# Reading the interface of a minibinder against a Desulfovibrio PsbP domain protein

The target is a PsbP C-terminal domain-containing protein from Desulfovibrio, or possibly one domain of it. The site considered here spans strands carrying charged and hydrophobic side chains, nearby loops, and a helical patch rich in leucine and alanine.

Target sequence: MIPLFREIRPVFRLLGMLLLLSAAGPASAQDFGWFELDIPPDWQAEEPRRLGGTWVLSLRNAEAGSQVSILVGKTAGPPDAADVAGLLRAATGVPEPARRLKGRWLFAGKDAQGVDTACVVSADRKAGLYLAVLRSGGAAPAEALLAGLRSKKYPALLPR

The starting binder, a helical design of 63 residues: MTEVERFKALVDEAWRRMMELLEQYNAAGGGSPRLYDQDVAAFRDFLVFLRQLWLARERAARQ

Here is the predicted structure of the unmutated complex.
């Protein structure tokens, strides 16, 4: 009954992010625990948010009109990637159903506001984790950002 | 209040609401479908308003 000690690690990750954000130059690599991301200078990250067992990082490129949200969470049972994709499709209002492709679950279409939206959900079943990438607006800038997404510990989470 | 400021306030409120519902869900033992559905709906609002904030920033930048 000491859950506070187990939840302290996110504070240490936040401090590491602050140090990386102060670096001048081109893309800055940041370690979020489950993955690393090279954030180019034309992209800005919002403060990461935690909701229950889900963690969310949102990034935007204002010049390109692109936004990317990366979600990481724990799975409670199979099939988890399909359930997450269905939930995110409903939350965005994209009418096209999610479908399975190459072991991942995807949907794409226009959201409730008419903006081009795409999502890929991957799972690492051994780790009990999912990773969802939700993209809005221009696809090419988002692809360039996501090319810098890496994971040494959880490569099965990568949306490749 | 500008459009950007309005949507930022909506994002912050939706996030606050999600956290409140999560606390209620956990306090109820984590088995309440109603609280789960309400928390998911608040998450939907968060995603919608976050996107609206981003679009509002784009509109302001074209001024």
């Amino acid at each position: 009954m000491i859950p506070l000690f187990r939840e302290i690690r996110p504070v240490f990750r936040l401090l590491g992010m602050l140090l990386l954000l102060s670096a001048a130059g081109p893309a800055s690599a940041q370690d979020f625990g489950w993955f690393e991301l090279d954030i180019p200078p034309d992209w800005q990250a919002e403060e990461p948010r935690r909701l229950g067992g889900t963690w969310v990082l949102s990034l935007r490129n204002a010049e390109a009109g692109s936004q990317v949200s990366i979600l990481v969470g724990k799975t409670a049972g199979p099939p988890d990637a399909a359930d997450v994709a269905g939930l995110l499709r409903a939350a965005t209002g994209v009418p096209e159903p999610a479908r399975r492709l190459k072991g991942r679950w995807l949907f794409a279409g226009k959201d409730a506001q008419g903006v081009d939206t795409a999502c890929v959900v991957s799972a690492d079943r051994k780790a009990g984790l999912y990773l969802a990438v939700l993209r809005s607006g221009g696809a090419a800038p988002a692809e360039a950002l996501l090319a810098g997404l890496r994971s040494k510990k959880y490569p099965a989470l990568l949306p490749r | 209040m500008t459009e950007v400021e309005r949507f930022k306030a909506l994002v912050d409120e939706a996030w606050r609401r999600m956290m409140e519902l999560l606390e209620q869900y956990n306090a109820a033992g984590g088995g309440s479908p109603r609280l789960y559905d309400q928390d998911v709906a608040a998450f939907r609002d968060f995603l919608v308003f976050l996107r609206q904030l981003w679009l509002a920033r784009e509109r302001a930048a074209r001024q």

All structures and binding changes here come from computational prediction, not laboratory measurement. Each design is compared with the baseline, the best design so far. The first baseline is the starting binder, which cannot be placed reliably on the target.

## Design 1: R57G

Q: Is R57G predicted to be deleterious to binding?

A: No, it is predicted to be neutral. Glycine removes a positive side chain from the binder's second helix and only grazes target F12. The baseline stays.

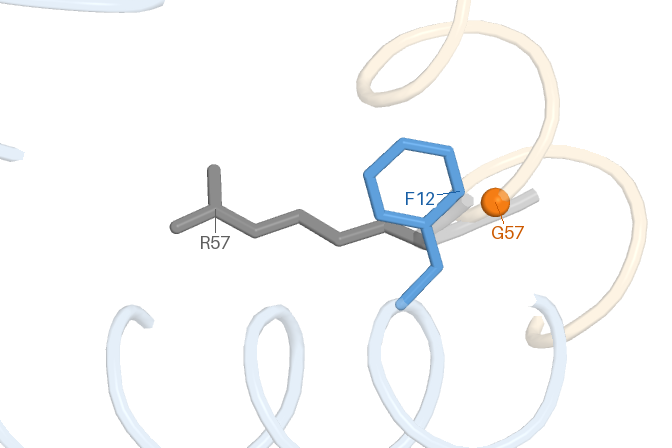
R57G near target F12, with the old side chain gray, the new residue orange and target residues blue. Throughout, dashed lines are the polar contacts of just the one model drawn; some don't hold up in repeat predictions, and the text doesn't count them.

## Design 2: R51A+R57L

Q: How would you characterise the binding outcome of R51A+R57L?

A: Predicted binding is impaired. Two second-helix arginines become nonpolar, but neither design has a dependable placement, so contacts cannot explain the decline. Both arginines stay.

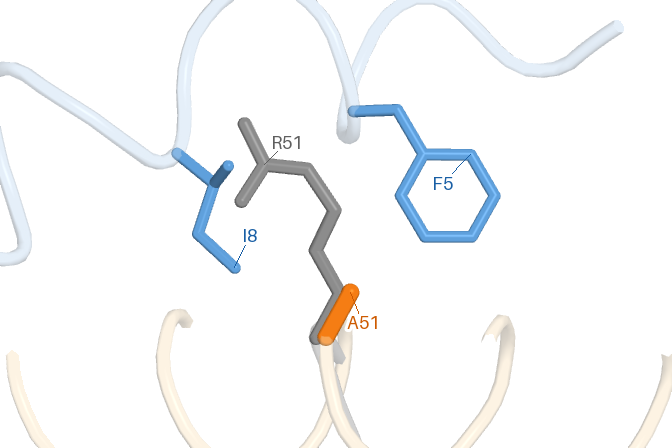
R51A, with target F5 and I8.

## Design 3: W15E

Q: How does W15E alter the interaction with the target?

A: It leaves the modelled interaction about the same. Swapping a first-helix aromatic ring for an acid leaves the binder's position unresolved, and the mutation is dropped.

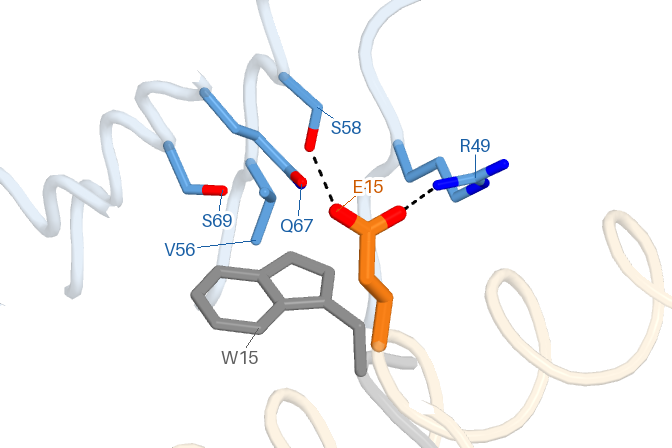
W15E, with target R49, V56, S58, Q67 and S69.

## Design 4: L47Q

Q: Gain, loss or no change from L47Q?

A: Essentially no change in predicted binding. The polar glutamine on the second helix only brushes target S69 and L134. The baseline keeps leucine.

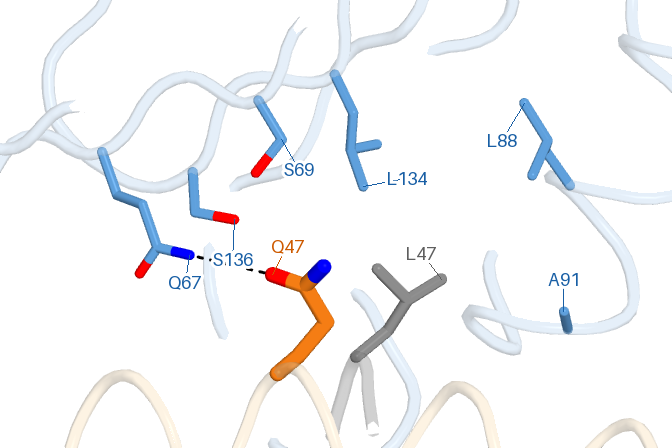
L47Q, with target residues including S69 and L134.

## Design 5: F46Y

Q: Is F46Y expected to be deleterious to binding?

A: No; it is predicted to be highly advantageous. The binder now takes a defined position, with Y46 on its second helix resting against target R49. Tyrosine keeps the ring and adds a hydroxyl, which plausibly suits this polar strand surface. This becomes the baseline.

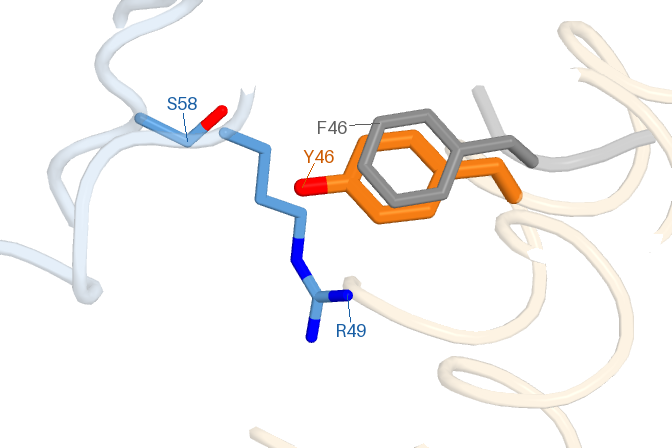
F46Y, with target R49 and S58.

## Design 6: R44L+Y46S

Q: What is the binding outcome of R44L+Y46S?

A: Predicted binding is severely impaired, and the placement becomes uncertain. In the baseline, binder R44 hydrogen-bonds to the backbone of target A90 and A91, which a leucine side chain cannot do. Serine, meanwhile, lacks the ring that meets target R49. Either loss could be responsible, and neither mutation is kept.

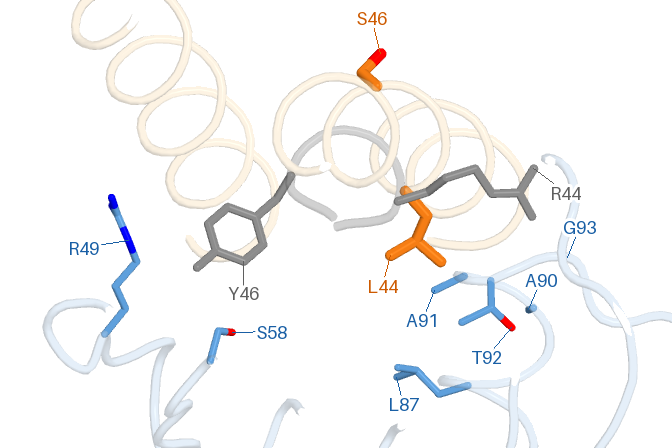
R44L+Y46S, with target residues including R49, A90 and A91.

## Design 7: M19Q

Q: What does M19Q do to the interaction?

A: The modelled interaction is diminished. Glutamine keeps this first-helix position's contact with target L51 and adds a hydrogen bond to the backbone of target R50, while binder M18 and Y36 reach target F5 and M1, respectively. These added contacts do not explain the decline. Methionine stays.

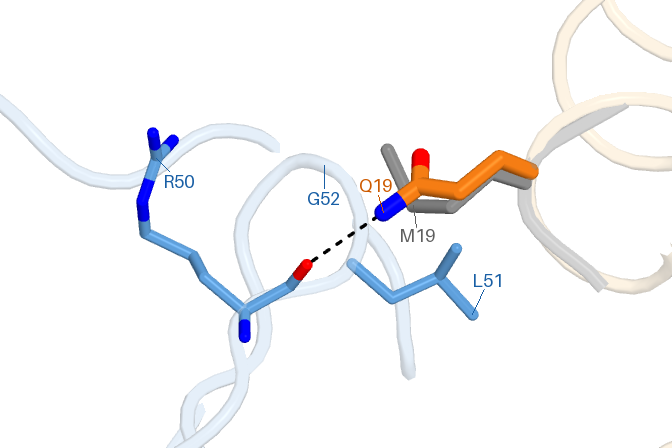
M19Q, with target R50, L51 and G52.

## Design 8: L50H

Q: Gain, loss or no change from L50H?

A: A large predicted loss. Binder L50, on the second helix, lies against target E46, whereas the histidine design has no reliable placement. A rigid, polar ring may fit poorly where leucine nestles. The baseline stands.

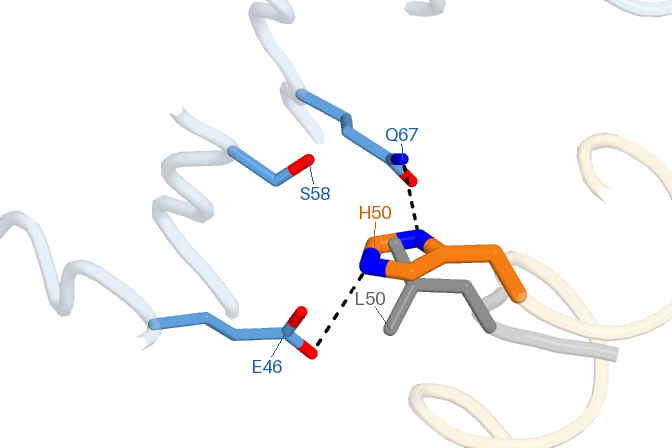
L50H, with target E46, S58 and Q67.

## Design 9: W15D+L22V

Q: Is W15D+L22V predicted to be deleterious to binding?

A: Yes, strongly so in the prediction. Baseline W15 covers target R49, R50, L51 and V56 and hydrogen-bonds to the R50 backbone, while binder L22 touches target L51. With both shortened, the binder's position is uncertain. Lost hydrophobic cover is a likely cause, though the two effects cannot be separated. Neither mutation is kept.

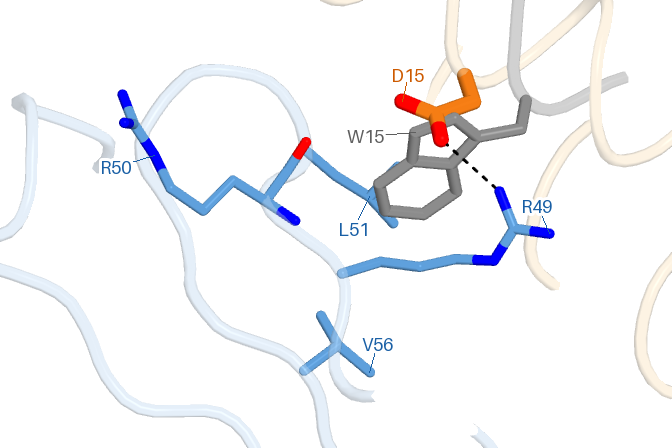
W15D, with target R49, R50, L51 and V56.

## Design 10: V40F

Q: How would you characterise binding after V40F?

A: Predicted binding is greatly impaired. Binder V40, on the second helix, sits against target A90 and A91, and with phenylalanine no clear arrangement emerges. The ring is probably too bulky so close to the target helix. Valine stays.

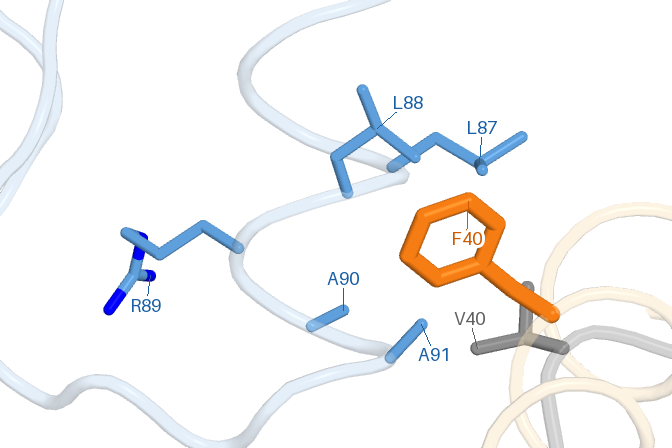
V40F, with target L87 through A91.

## Design 11: F43I

Q: How does F43I alter the interaction?

A: The modelled interaction is greatly enhanced. On the second helix, isoleucine keeps phenylalanine's contacts with target L88 and A91 and adds L87, suggesting that an aliphatic chain fits this patch better than a flat ring. Elsewhere, binder M19 gains target R50, T54 and W55, while binder W15 loses R50 and L51. The baseline now carries F46Y+F43I.

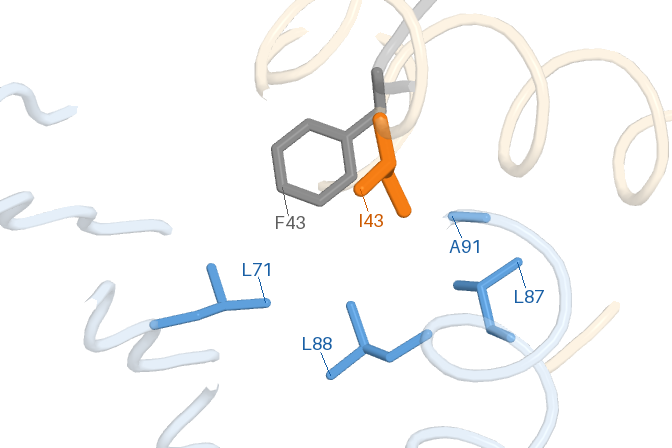
F43I, with target L71, L87, L88 and A91.

## Design 12: R51I

Q: Gain, loss or no change from R51I?

A: A large predicted loss, with no settled placement. Binder R51 only skims target Q67, D111, Q113 and V115, so its contacts hardly explain so large an effect. Isoleucine may be ill suited to these mostly polar neighbours. Arginine stays.

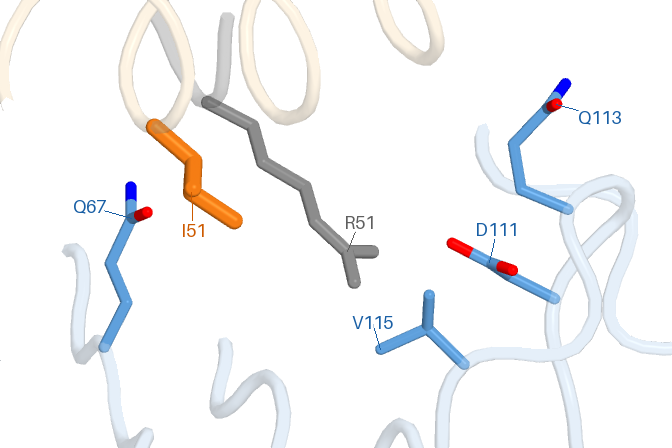
R51I, with target Q67, D111, Q113 and V115.

## Design 13: E58M

Q: Is E58M expected to be deleterious to binding?

A: Yes, it is predicted to be deleterious. Binder E58, late in the second helix, forms a salt bridge with target R60 and touches A62; methionine merely grazes A62. Hydrogen bonds from binder Y46 to target S58 and binder W54 to target E46 also disappear. The charge pair probably steadies this end of the helix, and it is retained.

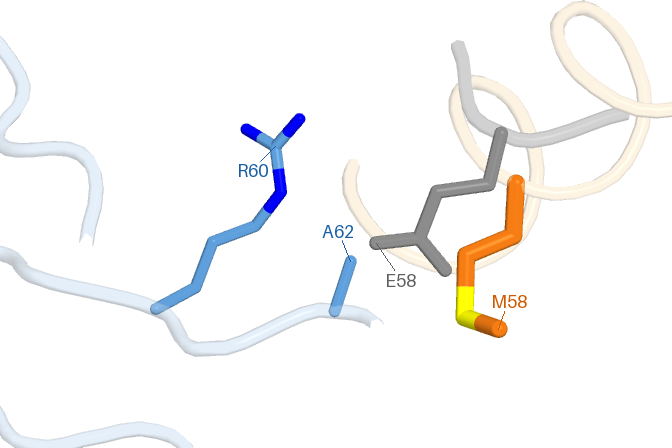
E58M, with target R60 and A62.

## Design 14: I43M

Q: What is the binding outcome of I43M?

A: Predicted binding is about unchanged. Methionine meets target L87, L88 and A91 as isoleucine does, consistent with a patch that accepts either aliphatic chain. Binder E23 gains contact with target L51, G52 and T54, while binder N26 loses its hydrogen bond to T54. The baseline keeps isoleucine.

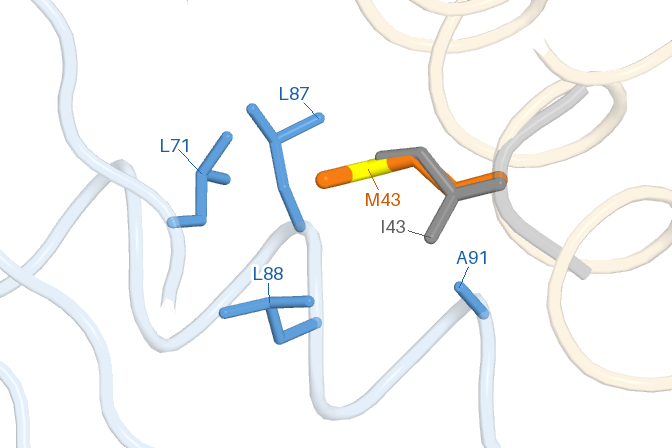
I43M, with target L71, L87, L88 and A91.

## Design 15: N26E

Q: What does N26E do to the interaction?

A: The modelled interaction is sharply diminished. Binder N26, on the first helix, hydrogen-bonds to target T54 and Y130, touches T75 and shares a backbone hydrogen bond with A76. Glutamate holds no consistent contact, and the contacts of binder W15, M19 and Y46 rearrange. A short, neutral amide seems to suit this spot better than a longer acid. Asparagine stays.

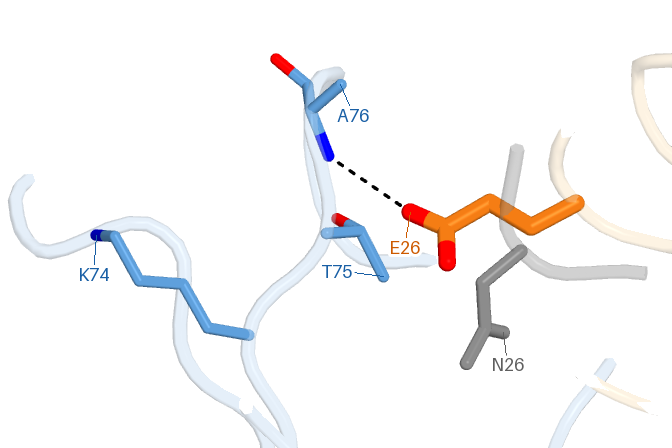
N26E, with target K74, T75 and A76.

## Design 16: M19E+D39F

Q: Gain, loss or no change from M19E+D39F?

A: A predicted gain, and the binder shifts on the target. Binder M19 spans target R50, L51, T54, W55 and V56, whereas E19 touches only L51. On the second helix, F39 keeps aspartate's contact with target L87 and adds L51. Binder W15 picks up target R50, L51 and V56, while binder L22 loses target T54 and L71, and binder E23 its hydrogen bond to the target G53 backbone. A ring bridging two leucines could explain the gain, but neither mutation is tested alone. Both are kept.

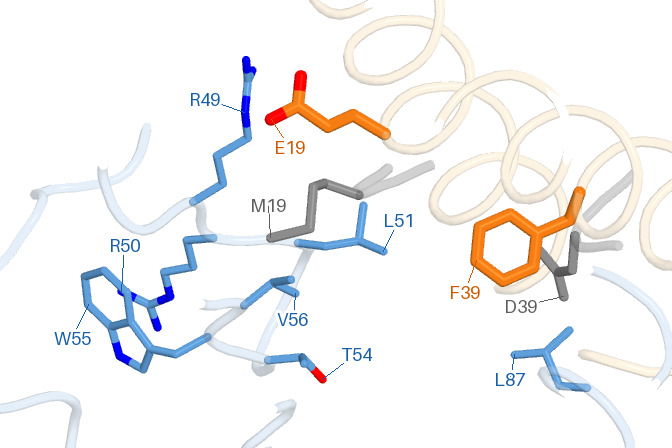
M19E+D39F, with target residues including R50, L51, V56 and L87.

## What the target wants from a binder

The best design is design 16, carrying M19E+D39F+F43I+F46Y. Its interface is modelled with confidence, and it is predicted to bind far better than the start.

Final sequence: MTEVERFKALVDEAWRRMEELLEQYNAAGGGSPRLYDQFVAAIRDYLVFLRQLWLARERAARQ

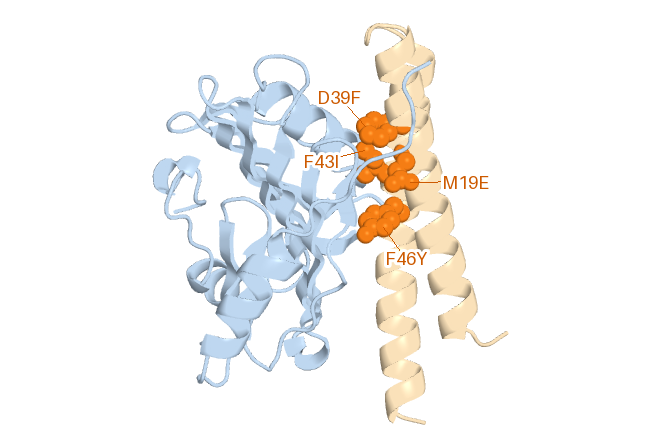
The final complex, with the target pale blue, the binder pale orange and side chains that differ from the start as orange spheres.

The predictions favor hydrophobic cover for target L51, supplied by binder W15, M18, L22 and F39. Against the target helix bearing L87, A90 and A91, they favor a small side chain such as valine at binder position 40 and isoleucine or methionine at 43, with R44 alongside. Phenylalanine is best avoided at both 40 and 43.

Along the strands, they favor tyrosine at binder position 46 against target R49, and binder L50 and W54 against target E46. Complementary charges surround these contacts: binder D12 pairs with target R49, binder R57 with target E46, and binder E58 with target R60. Binder R51 hydrogen-bonds to target Q67, despite lying near the like charge of R60.

The predictions disfavor histidine at binder position 50, nonpolar replacements at 51 or 58, and the pairs W15D+L22V and R44L+Y46S. They also favor asparagine over glutamate at 26, although that comparison precedes the binder's final shift.